A glutamate at the very end of a helix stands out in this site, lying between a mostly helical face and an acidic loop. The target is a DUF6824 domain-containing protein from the diatom Skeletonema marinoi, and the binder is an antibody Fv.

Target sequence: MPPPTPIHPPFDNTVDVILRGESGYNVQRSAGNVTFRDVCITLRTSVKAKRLNEDKKKKMCREVMKAITCEGGRFVEYNGTNYVELLDDVALPIIFNQED

Starting design: VH: EVQLQESGPSLVKPSQTLSLTCSVTGDSETIGYHSWIRKFPGNKLEYMGYITYGGRTNYHPSLKSRISITRDTSKNQHYLQLSSVTTEDTATYYCANRSLDYWGEGTLVTVSA VL: DIVLTQSPATLSVTPGDSVSLSCRASQSVDFMLHWYQQKSHESPRLLIKYSSRLYSGIPSRFSGSGSGTDFTLSINSVETEDFGMYFCQQSYSYPKTFGGGTKLEIK

Predicted structure:
């Protein structure tokens, strides 16, 4: 099977959010991931409850995704050869598990 | 310290193309995403569009037919071109980073016959 | 486009007064509302990110609150350097938009 085509426009670690990175890559230093964490922290600290029910957590995750994509960011993963963009229904579960 | 500076002509005739350059100094890796904003007479601000470090652009819908944002990463510069200008395009033009926390000084561009 | 309506258009105060500036969005922008100050002949200065997060280096007399459609910027004990224009800006939906501004001026 040929490898998936790289995303277009090309991967840009200053705006794209790496959900699954290349082994050994420190995703926490990329500007895209710094912005992602900042948005997540801001949204989570605006909520008084220590725990969220599943529906509220999913809503929060969609709001985070919208905040990133509104500014031109994409949610991506490394597939062993290239970074590829994740569809919303693939990215949301990954973000959902990270919010815990 | 990151600094942004706009440059270009201050006077442009109607129907011409307005061309501006934004030069970035300091840590340019943190502001690889570049925005253009303009402030009209009367203090109205309009977000014009952006370009990412990878070259992806997005433009305000009202400007999409006339605007082009490009960049040269080797010079740490990005460029605004706005074609077919009218007097309604008279404004102070700013460049800024993604978060809009670093802005250039702004440059007034007057469109007049 | 999401329209941000700021009120009042002009607010005249004496230094030492505490004030509140309003920004109302035409539809929900959740927490994605930011506040800027712009003095004459200067570039906008970011004050508040994400409705309520004070930007680094901004005096603690500035604070923000609200979510959804109604947002407030508060200045506790206005100082002479605080006079100028204040803008809200949303980054929830394309295209990003700014409010029309509130002028804070000396009484």
């Amino acid at each position: 099977m040929p490898p998936p085509t790289p995303i277009h426009p090309p991967f840009d670690n200053t705006v794209d959010v790496i959900l699954r990175g290349e082994s050994g890559y420190n995703v926490q230093r990329s500007a895209g991931n710094v912005t992602f964490r900042d948005v997540c922290i801001t949204l989570r600290t605006s909520v008084k409850a220590k725990r969220l029910n599943e529906d509220k957590k999913k809503k929060m995750c969609r709001e985070v995704m919208k905040a990133i994509t509104c500014e031109g960011g994409r949610f991506v993963e490394y597939n062993g050869t290239n970074y590829v963009e994740l569809l919303d229904d693939v990215a949301l579960p990954i973000i959902f598990n990270q919010e815990d | 310290e990151v600094q942004l500076q706009e440059s270009g002509p201050s006077l442009v005739k109607p129907s011409q193309t307005l061309s501006l350059t934004c030069s970035v100094t300091g840590d340019s890796e943190t502001i690889g995403y570049h925005s253009w904003i303009r402030k009209f007479p009367g203090n109205k601000l309009e977000y014009m569009g952006y370009i990412t470090y990878g070259g992806r652009t997005n433009y305000h819908p009202s400007l999409k037919s006339r605007i082009s944002i490009t960049r040269d990463t080797s010079k740490n510069q990005h460029y605004l071109q706005l074609s077919s200008v009218t007097t309604e395009d008279t404004a102070t033009y700013y460049c800024a980073n993604r978060s809009l926390d670093y802005w250039g000084e702004g440059t007034l561009v007057t469109v007049s016959a | 486009d999401i329209v941000l309506t700021q009120s009042p258009a002009t607010l005249s105060v004496t230094p030492g007064d505490s004030v509140s500036l309003s920004c109302r969005a035409s539809q929900s922008v959740d927490f994605m509302l930011h506040w800027y100050q712009q003095k004459s002949h200067e570039s906008p200065r970011l004050l508040i990110k994400y409705s309520s997060r004070l930007y680094s280096g901004i005096p603690s007399r500035f604070s923000g609150s609200g979510s959804g459609t109604d947002f407030t910027l508060s200045i506790n004990s206005v100082e002479t350097e605080d006079f100028g224009m204040y803008f809200c800006q949303q980054s929830y939906s394309y295209p990003k938009t700014f409010g029309g501004g509130t002028k804070l001026e000396i009484k």

Binder residues are marked VH or VL and numbered sequentially along each chain. Unmarked residues, such as that glutamate, Glu71, are the target's. All structures and effects on binding are computed estimates, untested by experiment. Each design is compared with the working design, the best one so far.

## VH 33, VL 31 and 91

Do VH Y33S, VL F31Y and VL S91T weaken or strengthen predicted binding? VH Tyr33 rests on Val15 and Glu71, hydrogen-bonding to the latter's backbone. VL Phe31 lies against Leu43, and VL Ser91 grazes Cys70 and Glu71.

They weaken it, and no reliable pose emerges. Serine is probably too short to replace the tyrosine, though the other edits may contribute.

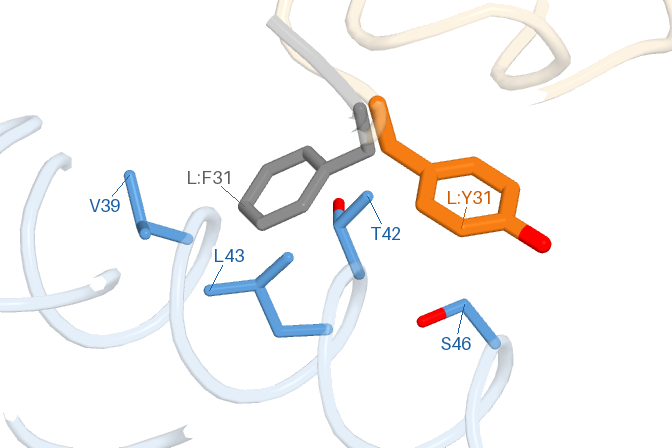
VL F31Y near Leu43 and Ser46, with the old side chain gray, the new one orange and the target blue. The close-ups each come from a single predicted structure, whose polar contacts are dashed; the text counts only contacts that most of the models share.

## VH 32 and VL 94

Is a design with VH G32H and VL Y94R predicted to bind worse? Neither original residue touches the target consistently.

No, it is about equivalent, and the starting design stays. VH His32 meets Thr14, while VL Arg94 leans on Cys70 and hydrogen-bonds to the backbone of Thr69 and Cys70. These added contacts bring no evident gain.

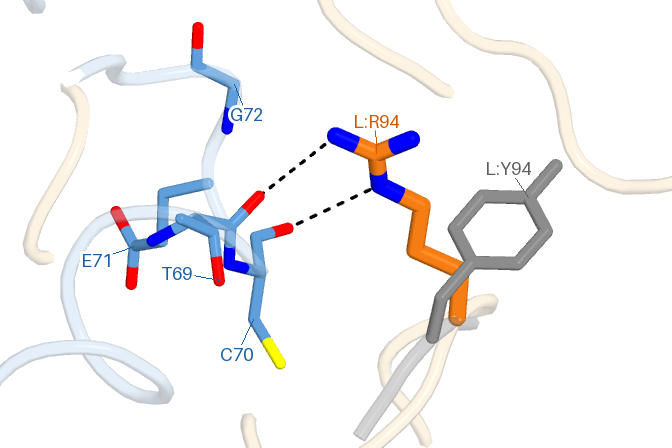
VL Y94R beside Thr69, Cys70 and Glu71.

## Two VH arginines

Do VH R56Q and VH R98A make a better binder? VH Arg56 forms a salt bridge with Asp16, touches Pro9 and bonds to the Gly72 backbone, though near the like-charged Arg74. VH Arg98 pairs with Glu71 and contacts Thr14, Val15 and Thr35.

No, a worse one by prediction, with uncertain placement. Removing two positive charges that face acidic residues is the likely cause.

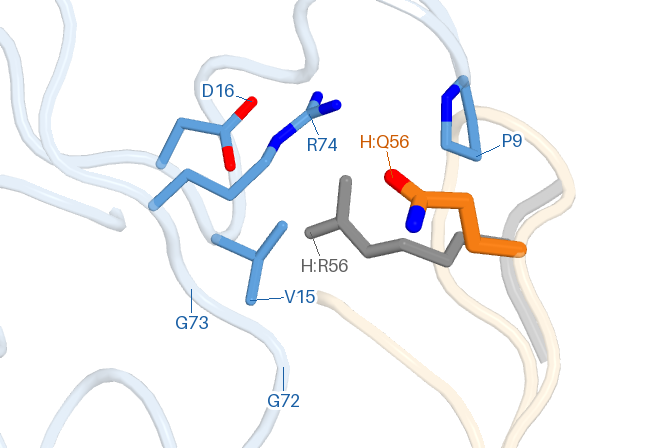
VH R56Q overlaid on the earlier pose, near Asp16, Gly72 and Arg74.

## VH 32, VL 30 and 53

Do VH G32H, VL D30G and VL R53Q weaken or strengthen the modelled association? VH Gly32 has no steady contact, VL Asp30 sits near the similarly negative Glu63, and VL Arg53 pairs with Asp38.

They strengthen it greatly, and this becomes the working design. VL Gln53 hydrogen-bonds to Ser46 and the Thr42 backbone. VL Phe31 moves from Leu43 to Ser46, VL Met32 takes up Leu43, and the VL Tyr50 backbone bonds to Ser46. VH His32 only brushes Thr14. Relief of repulsion at Glu63 and a better polar fit along the helix plausibly outweigh the lost salt bridge.

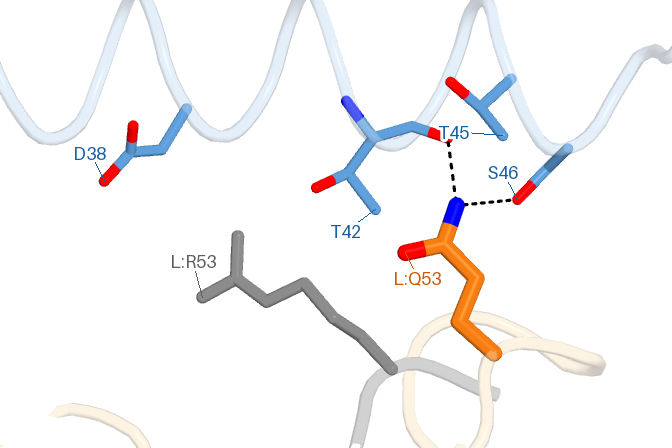
VL R53Q with Asp38, Thr42, Thr45 and Ser46.

## VL 50 and 52

Is a design with VL Y50D and VL S52F expected to bind worse? VL Tyr50 covers Thr42 and Leu43 and bonds through its backbone to Ser46. VL Ser52 skims Ser46 and Lys48.

Yes, far worse, with no dependable pose. Aspartate likely suits the leucine surface poorly, and phenylalanine may crowd its neighbors.

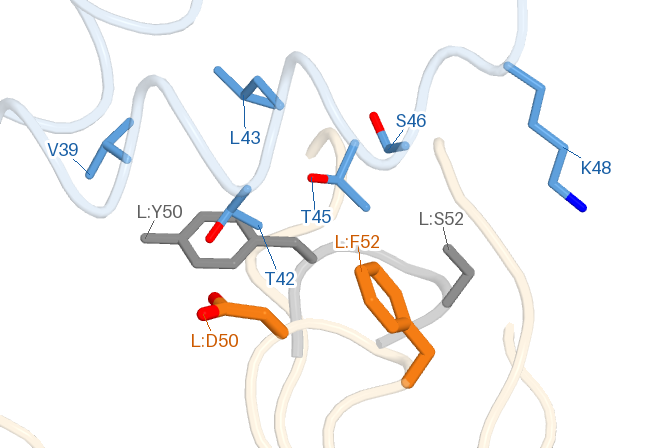
VL Y50D and S52F near Thr42, Leu43, Ser46 and Lys48.

## VH 53 and VL 94

Do VH Y53G and VL Y94R improve this binder? VH Tyr53 rests against Thr14, and VL Tyr94 scarcely reaches Cys70.

Yes, in the prediction they do, and both are kept. The backbones of VH Gly53 and VH Gly54 now hydrogen-bond to Thr14, VH Arg56 adds a salt bridge with Asp12, and VL Arg94 lies on Cys70. Removing the ring seems to let the two loops draw closer, although the arginine may also help.

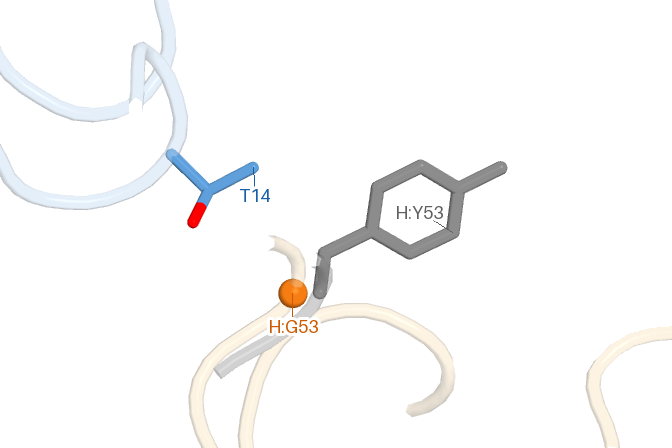
VH Y53G beside Thr14.

## VH 54, VL 30, 31 and 53

Do VH G54T with VL G30L, F31N and Q53Y weaken or strengthen predicted binding? VH Gly54 makes backbone bonds to Asp12 and Thr14. VL Gly30 grazes Glu63, VL Phe31 covers Ser46 and Val47, and VL Gln53 bonds to Thr42 and Ser46.

They weaken it sharply. VH Thr54 bonds to Asp12 but not Thr14, VL Leu30 and VL Asn31 meet Glu63, and VL Tyr53 lies along the helix without hydrogen bonds. VH Arg56 also loses Asp16. The new packing apparently cannot replace those polar links.

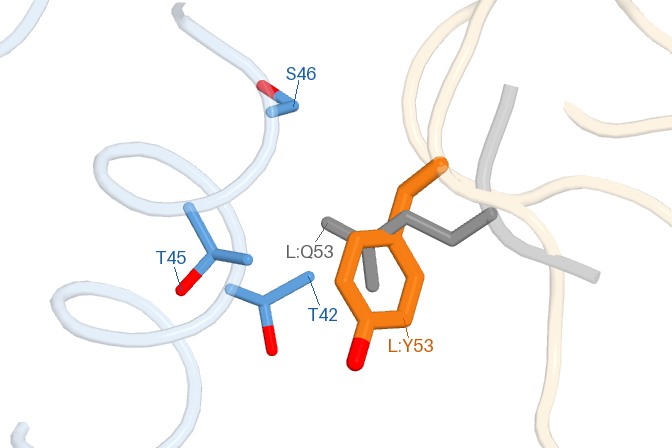
VL Q53Y with Thr42, Thr45 and Ser46.

## VH 98, VL 32 and 92

Is predicted binding worse with VH R98N, VL M32Y and VL Y92V? VH Arg98 pairs with Glu71, VL Met32 fits among Leu43, Glu63 and Ala67, and VL Tyr92 lies along Lys66.

Yes, much worse, and the binder finds no convincing position. Asparagine cannot form the salt bridge, tyrosine may overfill the methionine's space, and valine offers the lysine less surface.

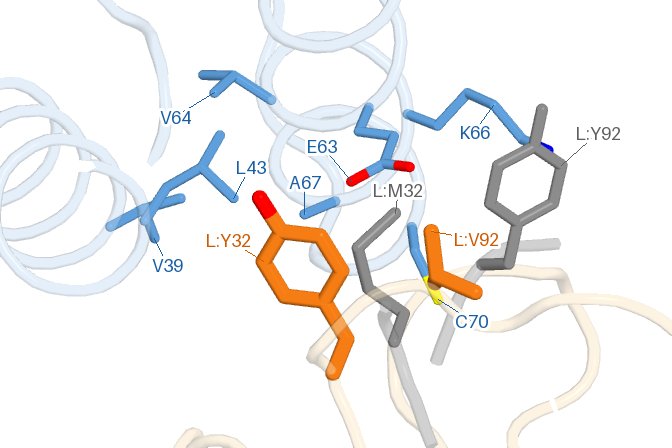
VL M32Y and Y92V near Leu43, Glu63, Lys66 and Ala67.

## VH 50 and 52, VL 30 and 50

Do VH Y50P, VH T52P, VL G30Q and VL Y50T make a better binder? VH Tyr50 contacts Glu71 and bonds to the Gly72 backbone, while VH Thr52 bonds to Asp12 and touches Val15. VL Gly30 skims Glu63, and VL Tyr50 covers Thr42 and Leu43.

No, a far worse one in the model, without a trustworthy pose. The prolines remove hydrogen-bonding hydroxyls and may distort CDR-H2, while threonine gives up an aromatic surface.

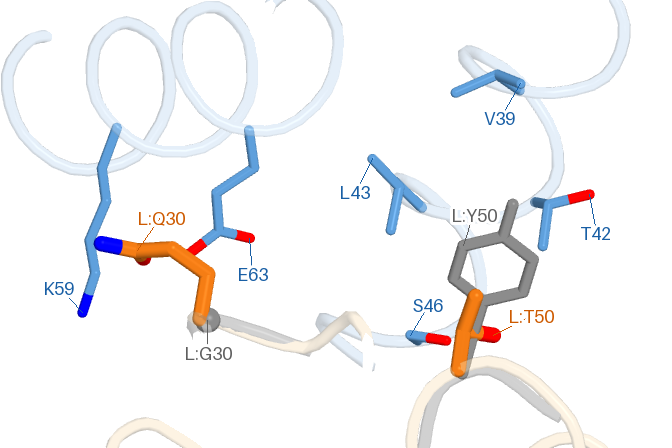
VL Y50T and G30Q overlaid on the earlier pose, near Thr42, Leu43 and Glu63.

## VH 54, VL 31 and 32

Do VH G54P, VL F31W and VL M32E weaken or strengthen the computed association? VH Gly54 bonds to Asp12 and Thr14, VL Phe31 rests on Ser46 and Val47, and VL Met32 touches Leu43, Glu63 and Ala67.

They weaken it greatly, leaving the pose unresolved. Proline lacks a backbone NH, tryptophan adds bulk, and glutamate brings negative charge toward Glu63. Any of these could be responsible.

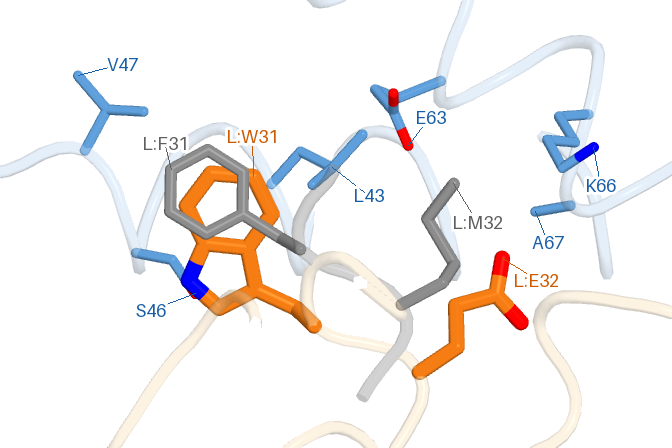
VL F31W and M32E near Leu43, Val47, Glu63 and Ala67.

## VL 93 and 94

Is a design with VL S93N and VL R94H predicted to bind worse? VL Ser93 just brushes Cys70, and VL Arg94 sits against it.

No, it is about the same, and neither edit is kept. VL Asn93 hydrogen-bonds to Lys66, while VL His94 mostly lets go of Cys70 and VL Gln53 leaves Thr45. Gains and losses may cancel.

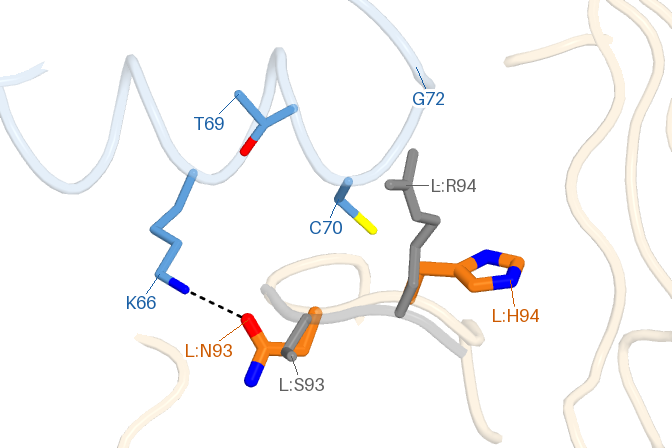
VL R94H and S93N beside Lys66 and Cys70.

## VH 53 and VL 91

Do VH G53L and VL S91A make this a better binder? The VH Gly53 backbone bonds to Thr14, and VL Ser91 lightly touches Lys66, Ala67 and Cys70.

No, it is predicted to be far worse. VL Ala91 remains a light contact. VH Leu53 presses on Thr14, but the backbone bonds to Thr14 from VH 53 and 54 both vanish. The side chain probably holds the loops apart.

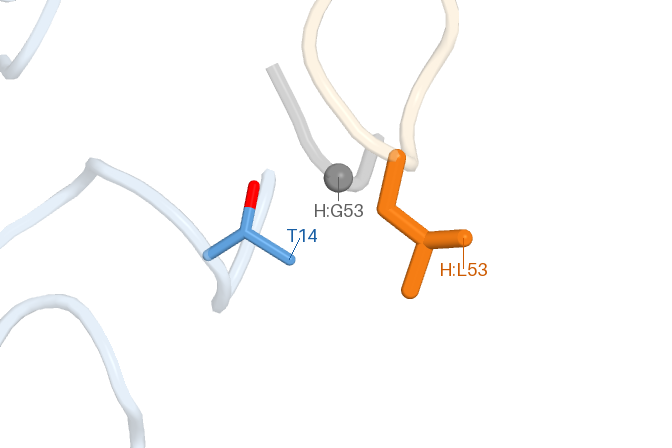
VH G53L next to Thr14.

## VH 54, VL 30 and 50

Do VH G54Q, VL G30H and VL Y50W weaken or strengthen modelled binding? VH Gly54 bonds to Asp12 and Thr14, VL Gly30 grazes Glu63, and VL Tyr50 contacts Thr42, Leu43 and Ser46.

They weaken it substantially. VL His30 bonds to Glu63, but VH Gln54 holds only Asp12, and VH Arg56 loses its salt bridge there. VL Trp50 lies on Asp38, Val39 and Thr42, away from Leu43 and Ser46. Added bulk seems to disturb the fit on both chains.

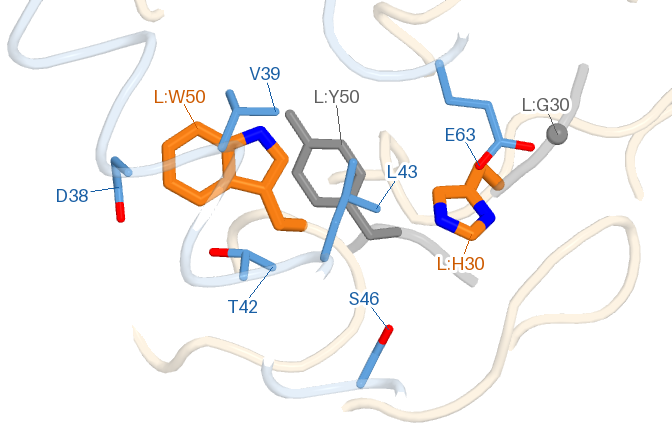
VL Y50W and G30H with Val39, Thr42, Leu43 and Glu63.

## VH 53, VL 52, 53 and 94

Is predicted binding worse with VH G53L and VL S52T, Q53K and R94L? VH Gly53 bonds to Thr14, VL Ser52 skims Ser46 and Lys48, VL Gln53 bonds to Thr42 and Ser46, and VL Arg94 lies on Cys70.

Yes, far worse. VL Leu94 keeps Cys70, but VL Thr52 and VL Lys53 hardly reach the helix. VH Leu53 trades the backbone bond to Thr14 for packing, and the VH arginines lose salt bridges to Asp12 and Glu71. These scattered polar losses likely add up.

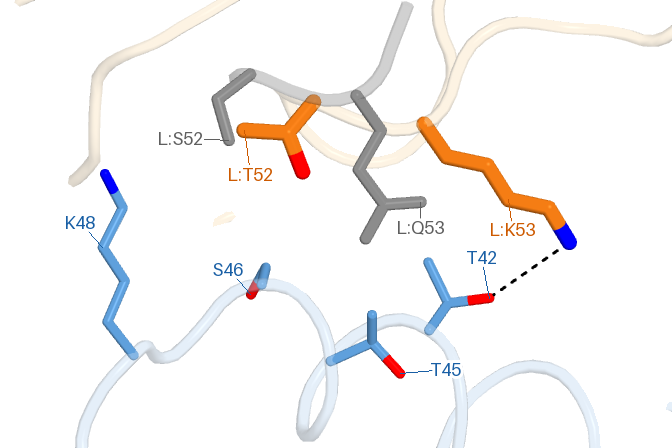
VL Q53K and S52T near Thr42, Ser46 and Lys48.

## VH 53 and 98, VL 53 and 94

Do VH G53L, VH R98T, VL Q53K and VL R94L improve the binder? VH Gly53 bonds to Thr14, VH Arg98 pairs with Glu71, VL Gln53 bonds to Thr42 and Ser46, and VL Arg94 touches Cys70.

No, the prediction is much worse, and the pose shifts. VL Lys53 pairs with Asp38 and VL Leu94 stays on Cys70, but VH Leu53 has no steady contact. VH Thr98 touches Glu71 without a charge, and VH Tyr33 and VH Tyr50 lose their bonds to the target backbone. Pairing with Asp38 seems poor compensation for a looser hold around Glu71.

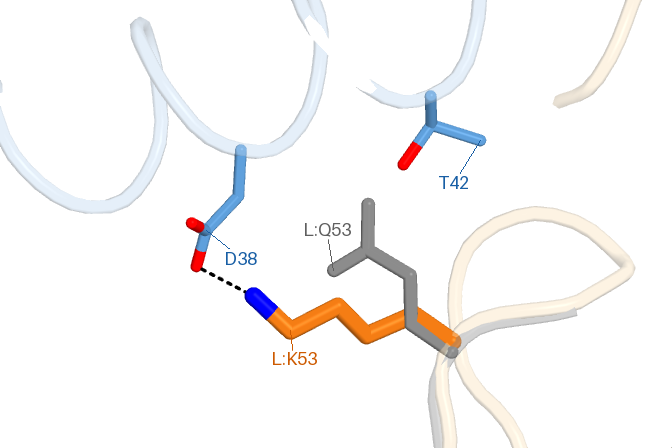
VL Q53K with Asp38 and Thr42, the old binder overlaid on the new pose.

## VH 31, VL 32, 55 and 93

Do VH I31S with VL M32L, Y55H and S93E weaken or strengthen predicted binding? VH Ile31 and VL Tyr55 make no steady contact. VL Met32 touches Leu43, Glu63 and Ala67, and VL Ser93 brushes Cys70.

They strengthen it, and all four are carried forward. VL Leu32 nestles against Leu43, Lys66 and Ala67, and VL Glu93 forms a salt bridge with Lys66. VH Ser31 only grazes Thr14 and Ala31, and VL His55 stays clear. The nonpolar fit and new charge pair are plausible causes, though neither is tested alone.

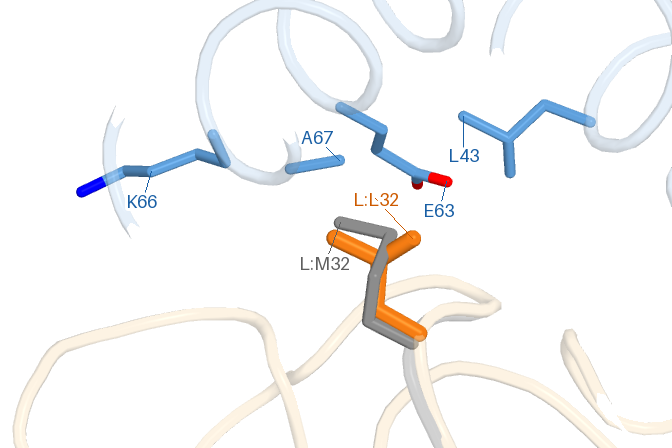
VL M32L among Leu43, Glu63, Lys66 and Ala67.

## VH 53 and VL 30

Is a design with VH G53L and VL G30D expected to bind worse? VH Gly53 bonds to Thr14, and VL Gly30 lies at the edge of Glu63.

Yes, far worse, with no credible pose, so the working design stands. Leucine probably obstructs the approach to Thr14, and aspartate may restore repulsion with Glu63.

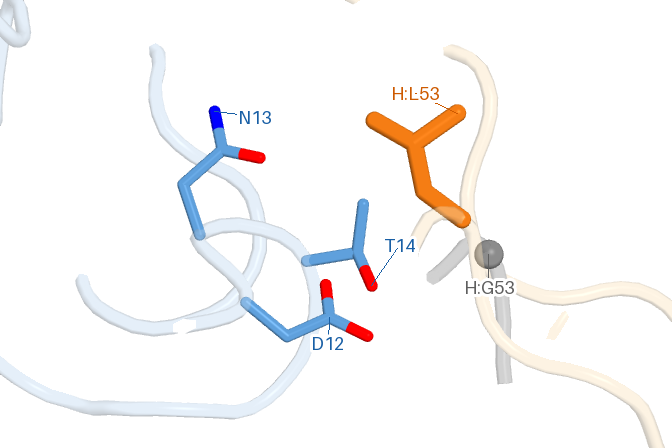
VH G53L near Asp12, Asn13 and Thr14.

## What does this target want?

The best design, predicted to bind far better than the start and with a confidently modelled interface, carries VH I31S, G32H and Y53G and VL D30G, M32L, R53Q, Y55H, S93E and Y94R.

Final design: VH: EVQLQESGPSLVKPSQTLSLTCSVTGDSETSHYHSWIRKFPGNKLEYMGYITGGGRTNYHPSLKSRISITRDTSKNQHYLQLSSVTTEDTATYYCANRSLDYWGEGTLVTVSA VL: DIVLTQSPATLSVTPGDSVSLSCRASQSVGFLLHWYQQKSHESPRLLIKYSSQLHSGIPSRFSGSGSGTDFTLSINSVETEDFGMYFCQQSYERPKTFGGGTKLEIK

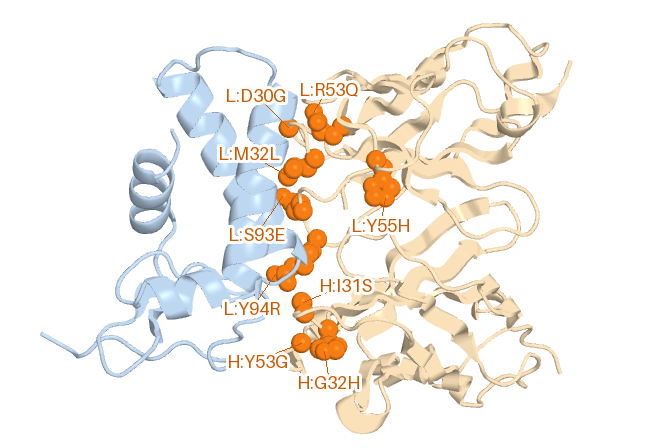
The final complex, with the target pale blue, the binder pale orange and changed side chains as orange spheres.

Because edits always come in groups, preferences at single positions are inferences. Around Glu71 and Gly72, the predictions favor positive charges at VH 98 and VL 96, with tyrosines at VH 33 and 50 bonding to the target backbone. At the acidic loop, they favor VH Thr52 for Asp12, glycines at VH 53 and 54 for a close approach to Thr14, and VH Arg56 for Asp12 and Asp16.

Along the helices, they favor VL Phe31 and VL Tyr50 for packing, a modest nonpolar side chain at VL 32, and neutral VL Gln53 for Ser46. Lys66 suits VL Tyr92 and a negative charge at VL 93, while VL 94 appears more tolerant.

The predictions argue against side chains at VH 53 and 54, prolines in CDR-H2, acidic residues near Glu63, and giving up either interface arginine in VH.